The target is a response regulator from Sphingobacterium, and the sequence used may be one domain of the full protein. Response regulators are signalling proteins, typically switched by phosphorylation of an aspartate.

Target sequence: MKKRILIIDDKPAIGQLISIYLGNDYETHTVLSAVSAMEWLHNKNTVDLIISDYSMPEMNGFEFLMLLKGNELFKHIPIIFLSGEDSTATRIKLLENGADDFILKPFNPMELRLRINKALK

The binder covers a surface made from one target helix and the loops beside it. The helix offers a largely greasy face, with A13, I14, L17 and Y21, plus the polar Q16. Around it lie the charged K11, D86 and K105, then G84 and the stretch P106, F107, N108 and P109. Everything below, structures and outcomes alike, comes from computational prediction; no binding was measured in an assay.

The binder is a minibinder of 92 residues that meets this surface with its helices 2 and 3.

Starting design: SRRERLKAERERRFRERLAEYLRERRREDPNPSHAGRKRRIYEASQLAFDDILDELVAAPGLTPEEREEIFEHISRVSLQVIEDMVDEVERQ

The two are predicted to dock like this:
């Protein structure tokens, strides 16, 4: 059974390209906001890993992380953040609060695959 | 070949978008700090990268294999361009 990955990015192109890149090995689902992600998770969908943009309208990546980690149903799901900002403070803050990885955009999709494999072990 | 022309076109577009975003940043803040110079490179590169991914998804007549190959190429080029520019800032 393929592992299921939830992708959250308010720009649909990146989710589509990641889905194409990963689609032979993983089942992927893309939502455009953290709010939609929470709705999808509460709809009894199984998720083995989350890939989330950090800079999202309405609810940013840190707010989303706190919501996940504060929920007994979801706190175990590993999460990797994608960010266009190189902030050591933001990276440390996310990792200290339970994020599994932080990757800058632009990113190499082969590197993303390797980090996915690591997070899914 | 077709794949090489497609990759070269996306690379050219990335560099064009990057230059446009950098010019905008320069107009908004003509005297950035050393850290600000590096930050604008990362920010402009991310915006240019997103624009090129939008163009790649919208491009008609590409196979999934072509989209994947071009995606990987542009990712690699973007990272190299960023590294070169940041290295230049570090030398100043």
């Amino acid at each position: 059974m393929k592992k299921r990955i939830l992708i959250i990015d308010d720009k649909p192109a990146i989710g589509q390209l990641i889905s194409i890149y990963l689609g032979n090995d993983y089942e992927t689902h893309t939502v455009l906001s953290a709010v939609s992600a929470m709705e999808w998770l509460h709809n009894k969908n199984t998720v083995d890993l989350i890939i989330s943009d950090y800079s999202m309208p309405e609810m940013n990546g840190f707010e989303f992380l706190m919501l996940l980690k504060g929920n007994e149903l979801f706190k175990h799901i590993p999460i990797i953040f994608l960010s266009g900002e190189d902030s050591t403070a933001t990276r440390i803050k996310l990792l200290e609060n339970g994020a599994d990885d932080f990757i800058l955009k632009p990113f190499n999709p082969m590197e993303l695959r390797l980090r996915i494999n690591k997070a899914l072990k | 070949s077709r794949r090489e022309r497609l990759k070269a076109e996306r690379e050219r577009r990335f560099r064009e978008r990057l230059a446009e975003y950098l010019r905008e940043r320069r107009r908004e803040d003509p005297n950035p700090s050393h850290a600000g110079r590096k930050r604008r490179i990362y920010e402009a590169s991310q915006l240019a990268f997103d624009d090129i991914l939008d163009e790649l998804v919208a491009a008609p007549g590409l196979t999934p294999e072509e989209r994947e190959e071009i995606f990987e190429h542009i990712s690699r080029v973007s990272l190299q361009v960023i590294e070169d520019m940041v290295d230049e800032v570090e030398r100043q």

The starting design was the first current lead. Each variant was compared with the current lead and replaced it only if predicted to bind better.

## V57I and E72D

This variant combined V57I in helix 2 with E72D in helix 3, and it was predicted to bind worse than the starting design, which stayed the current lead. V57 had packed against the target's A13, Q16 and L17, while E72 only grazed P109. The new interface was not modelled confidently. Both mutations changed side-chain size while keeping its character, so fit may matter here, but the two effects cannot be separated.

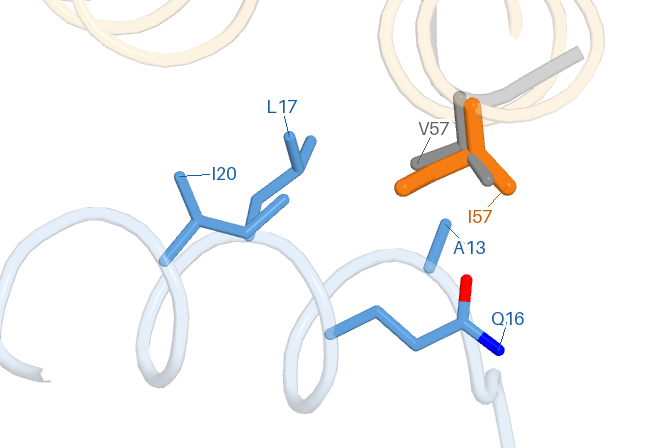
V57I in close-up, with the old side chain in gray, the new one in orange and the target's A13, Q16, L17 and I20 in blue. These views use one predicted model apiece and draw its polar contacts as dashes; only those that persist from model to model count as bonds in the text.

## F49K and E68A

F49K in helix 2 was paired with E68A in helix 3. Predicted binding was far weaker, and the lead did not change. In the lead, F49 lay against the target's P106 and E68 against Y21. No reliable contacts could be read for the variant. Exchanging an aromatic ring for a charged chain beside a proline probably hurt, though the loss of E68 may have contributed.

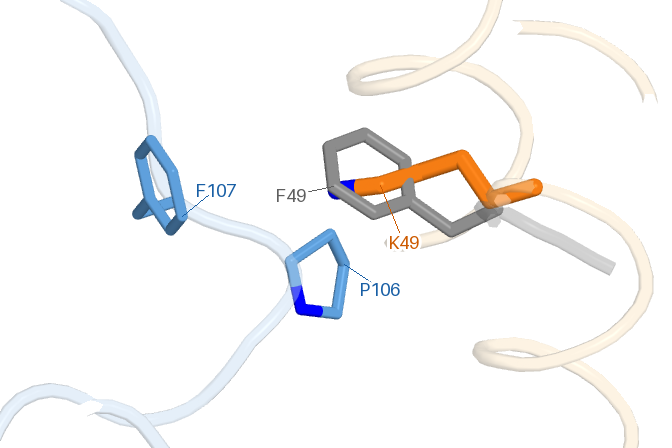
F49K in close-up, beside the target's P106 and F107.

## F71V and E72H

Two neighbors in helix 3 were mutated together, F71V and E72H, and the variant strongly underperformed the current lead in silico, so it was set aside. F71 had reached the target's L17, Y21, F107 and P109, and E72 made only slight contact with P109. The variant's own pose was too uncertain to interpret. Valine is much smaller than phenylalanine and has no ring, which may have left this greasy area poorly filled; the share due to E72H is unknown.

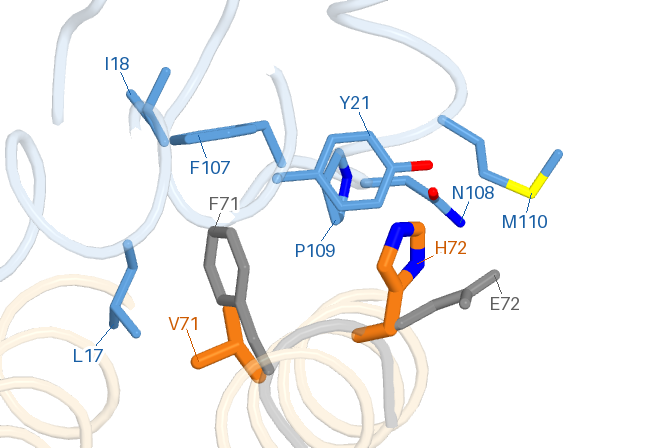
F71V and E72H laid onto the earlier design's pose, near the target's L17, I18, Y21, F107, N108, P109 and M110.

## Q46L and L79M

Here Q46L in helix 2 accompanied L79M in helix 3. The variant was predicted to bind far worse, leaving the lead in place. Q46 had sat against the target's G84 and K105, and L79 against F107 and N108. The replacement contacts were not resolved with confidence. Leucine cannot hydrogen bond through its side chain, a possible handicap beside the charged K105, but L79M could equally be responsible.

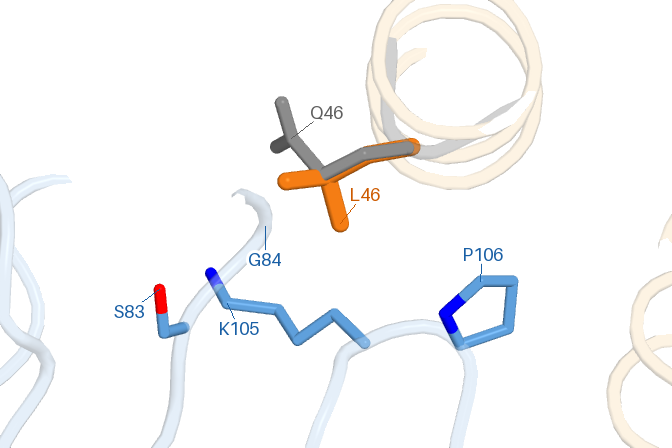
Q46L laid onto the earlier design's pose, near the target's S83, G84, K105 and P106.

## L53K

L53K, in helix 2, was tested alone, and predicted binding was weaker than the lead's. The original design was therefore kept. L53 had packed on the target's I14 and L17, two greasy side chains. Although the new pose was uncertain, a positive charge is likely a poor substitute for leucine there.

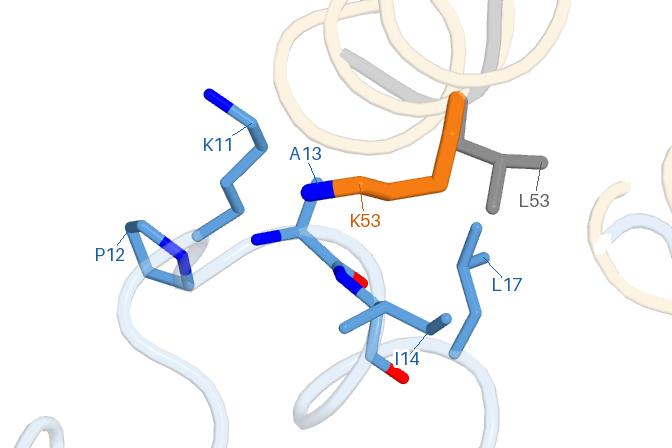
L53K laid onto the earlier design's pose, near the target's K11, P12, A13, I14 and L17.

## L56Y and L79F

This variant placed aromatic rings at two positions, with L56Y in helix 2 and L79F in helix 3. It underperformed the lead by a wide margin in silico and was not carried forward. L56 had touched the target's L17, while L79 had covered F107 and N108. The modelled interface gave no dependable contacts. Both new side chains are bulkier than leucine, so crowding is one plausible cause, at either position or both.

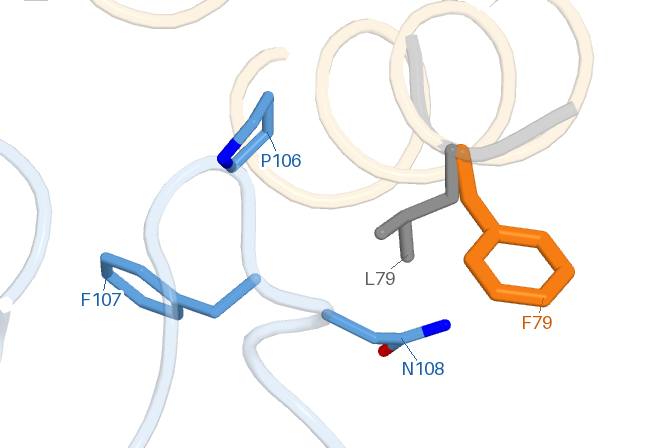
L79F laid onto the earlier design's pose, near the target's P106, F107 and N108.

## S45Q and L56M

S45Q and L56M, both in helix 2, were introduced together; the variant was predicted to bind far worse, and the lead remained as it was. S45 had made only marginal contact with the target's P106, whereas L56 packed on L17. The pose was again unreliable. Methionine is also greasy, so loss of hydrophobic character does not explain the result, and neither mutation can be singled out.

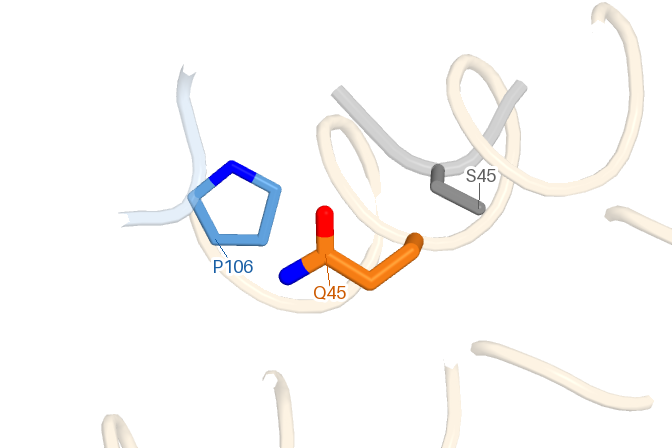
S45Q in close-up, beside the target's P106.

## Q46L and E72W

Q46L returned, this time with E72W in helix 3. Predicted binding was far weaker than the lead's, so neither mutation was kept. Q46 had rested on the target's G84 and K105, with E72 at the edge of P109. What replaced those contacts could not be established. The variant gave up a polar side chain in helix 2 and a negative charge in helix 3, and either change might have been costly.

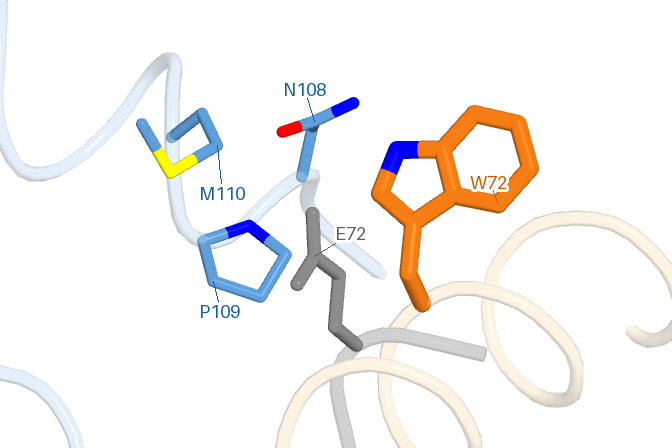
E72W in close-up, near the target's N108, P109 and M110.

## L53Y

With L53Y as its only mutation, this variant was predicted to bind far worse, and the lead was retained. L53 had been packed between helix 2 and the target's I14 and L17. The variant's contacts could not be trusted. Tyrosine is larger than leucine and carries a polar hydroxyl, so it may suit this greasy spot less well.

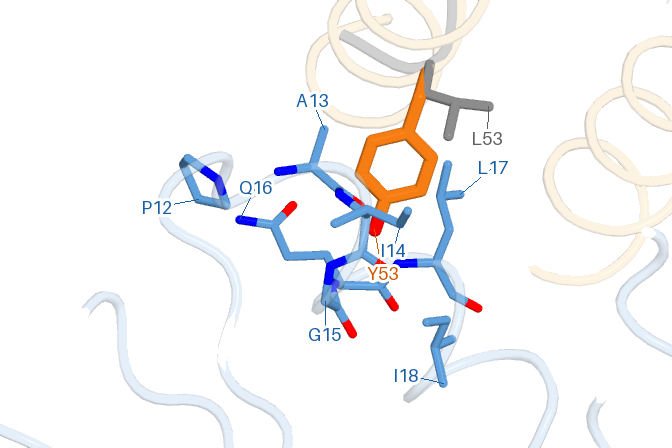
L53Y laid onto the earlier design's pose, near the target's P12, A13, I14, G15, Q16, L17 and I18.

## D54I and V57S

Helix 2 received D54I and V57S together. In silico the variant fell far short of the lead, which stood unchanged. D54 had brushed the target's A13, while V57 packed on A13, Q16 and L17. No firm new contacts emerged. Serine is smaller and more polar than valine, a likely drawback against L17, although the effect of D54I remains mixed in.

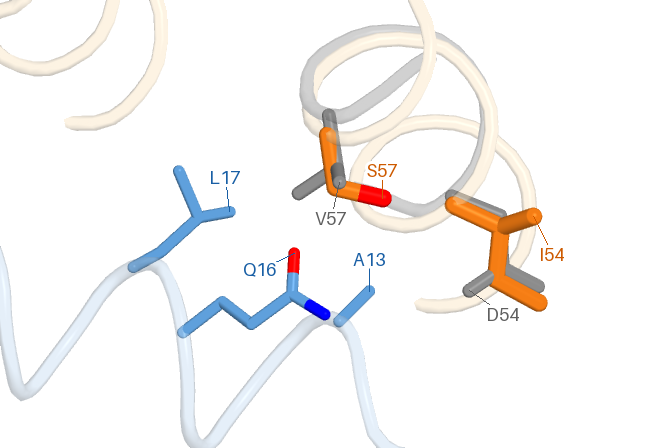
V57S and D54I laid onto the earlier design's pose, near the target's A13, Q16 and L17.

## L56F

L56F was tried by itself in helix 2, and the variant was predicted to bind worse than the current lead, which was kept. L56 had packed on the target's L17. The new pose was not confident, but because phenylalanine is also greasy, its larger, flat ring may simply fit less well than leucine.

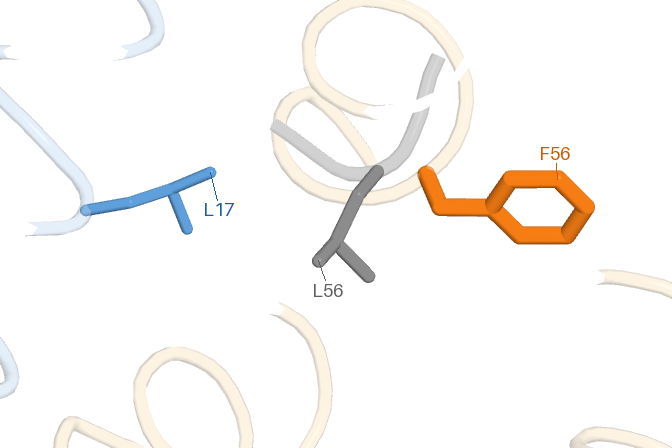
L56F laid onto the earlier design's pose, beside the target's L17.

## L53R

The single mutation L53R, in helix 2, gave far weaker predicted binding, and the lead was left alone. Leucine at this position had contacted the target's I14 and L17. The model did not settle on a trustworthy arrangement for arginine, whose bulk and positive charge are probably both unwelcome against greasy neighbors.

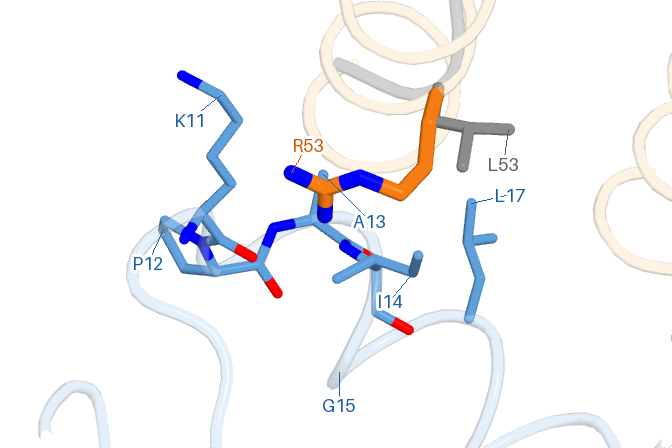
L53R laid onto the earlier design's pose, near the target's K11, P12, A13, I14, G15 and L17.

## Q46H and E72W

E72W was tested again, now alongside Q46H, and the variant was predicted to bind worse than the lead, which did not change. Q46 had contacted the target's G84 and K105, and E72 had barely met P109. The new contacts were unclear. The predicted loss was smaller than with Q46L and E72W, so beside W72, histidine appeared less harmful than leucine. Its polarity may be the reason.

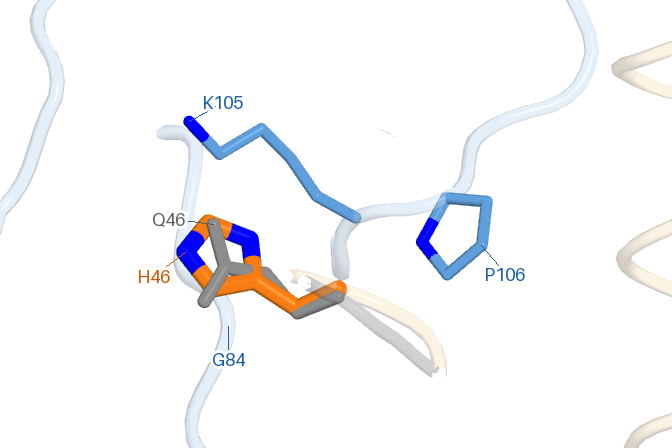
Q46H in close-up, near the target's G84, K105 and P106.

## E43S and F49W

E43S and F49W were made together in helix 2. The variant was predicted to bind far better than the starting design and became the current lead. Position 43 had no steady target contact before or after. F49 had packed on the target's P106; W49 packed on P106 and also on I14, K105 and F107, while L53 lost its contact with I14. Tryptophan's larger aromatic surface probably helped, but E43S was not tested separately.

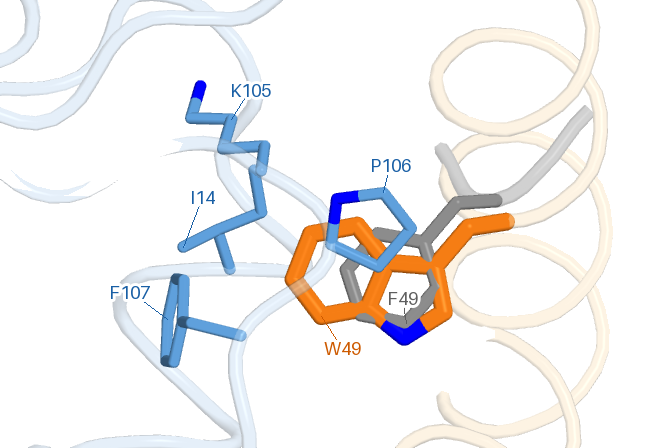
F49W in close-up, near the target's I14, K105, P106 and F107.

## F71Y and L79Y

Against the lead carrying S43 and W49, helix 3 was given F71Y and L79Y. This variant was predicted to bind far worse, so both mutations were dropped. F71 had packed on the target's L17, Y21, F107 and P109, and L79 on F107 and N108. The altered interface was not confidently placed. Each mutation added a polar hydroxyl in a mostly greasy region, a possible penalty that cannot be assigned to one position.

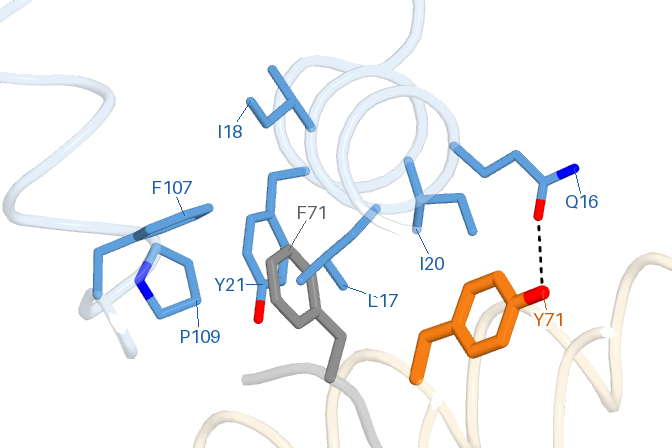
F71Y in close-up, near the target's Q16, L17, I18, I20, Y21, F107 and P109.

## L47E

L47E was the sole mutation, in helix 2, and the variant strongly outperformed the current lead in silico, taking its place. Neither L47 nor E47 made steady contact with the target. Elsewhere, the unchanged E72 gained a hydrogen bond to the target's N108. The contacts do not show how a mutation at position 47 would produce that, so the cause of the improvement remains open.

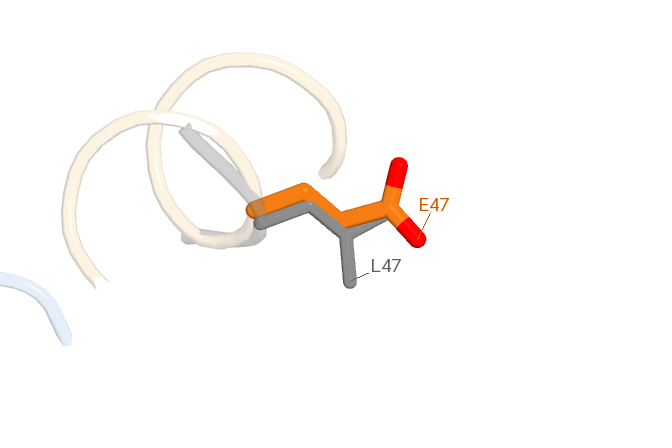
L47E in close-up, with no target residue near enough to be drawn.

## Y42K and D50L

Starting from the lead with E47, this variant added Y42K and D50L, both in helix 2. It was predicted to bind better and became the new lead. Y42 had no steady target contact in the previous lead, whereas K42 formed a salt bridge with the target's D86, pairing opposite charges. D50 had packed on K11; L50 instead packed on I14, a greasy match. F71, E72 and L79 also gained contacts with F107, N108 and P106, respectively. The benefit cannot be divided between the two mutations.

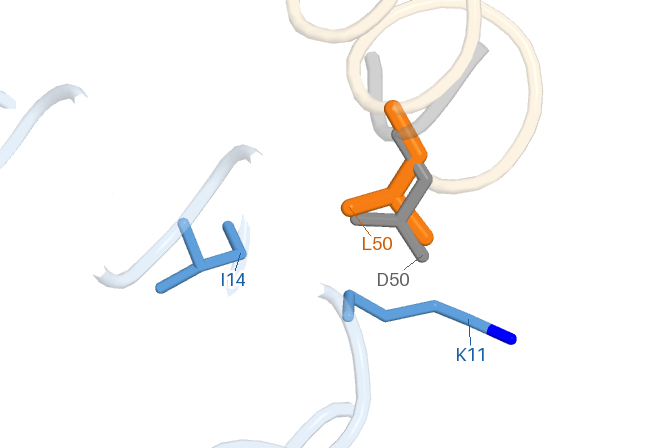
D50L in close-up, near the target's K11 and I14.

## The final design

The last lead was the best design overall, with Y42K, E43S, L47E, F49W and D50L relative to the start. It was predicted to bind far better than the starting design, through a confidently modelled interface.

Final design: SRRERLKAERERRFRERLAEYLRERRREDPNPSHAGRKRRIKSASQEAWLDILDELVAAPGLTPEEREEIFEHISRVSLQVIEDMVDEVERQ

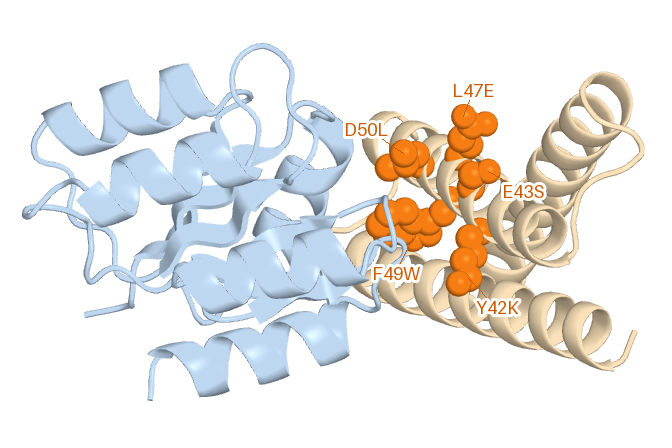
The whole final complex, with the target in pale blue, the binder in pale orange and the side chains that differ from the start as orange spheres.

## What this target favors

The predictions favor a greasy core facing the target's helix. Leucine at 53 is the best supported choice: lysine, arginine and tyrosine each did worse there alone. Leucine at 56 also looks preferable to phenylalanine. Valine at 57, phenylalanine at 71 and leucine at 79 are reasonable to keep, but their replacements were tested only in pairs.

Near the P106 loop, a broad aromatic side chain at 49 seems useful, with tryptophan in the better variant and lysine in a poor one, although both came with a second mutation. At the rim, polar and charged groups have a place: Q46 by G84 and K105, K42 opposite D86, and E72 by N108. S75, which hydrogen bonds to the backbone of F107, was never varied, nor were S78 and I82, which pack on P106.

What to avoid, on these predictions, is charge against I14 and L17, and extra bulk at 53 or 56. The gain from L47E is a reminder that positions away from the target can matter for reasons the contacts do not reveal.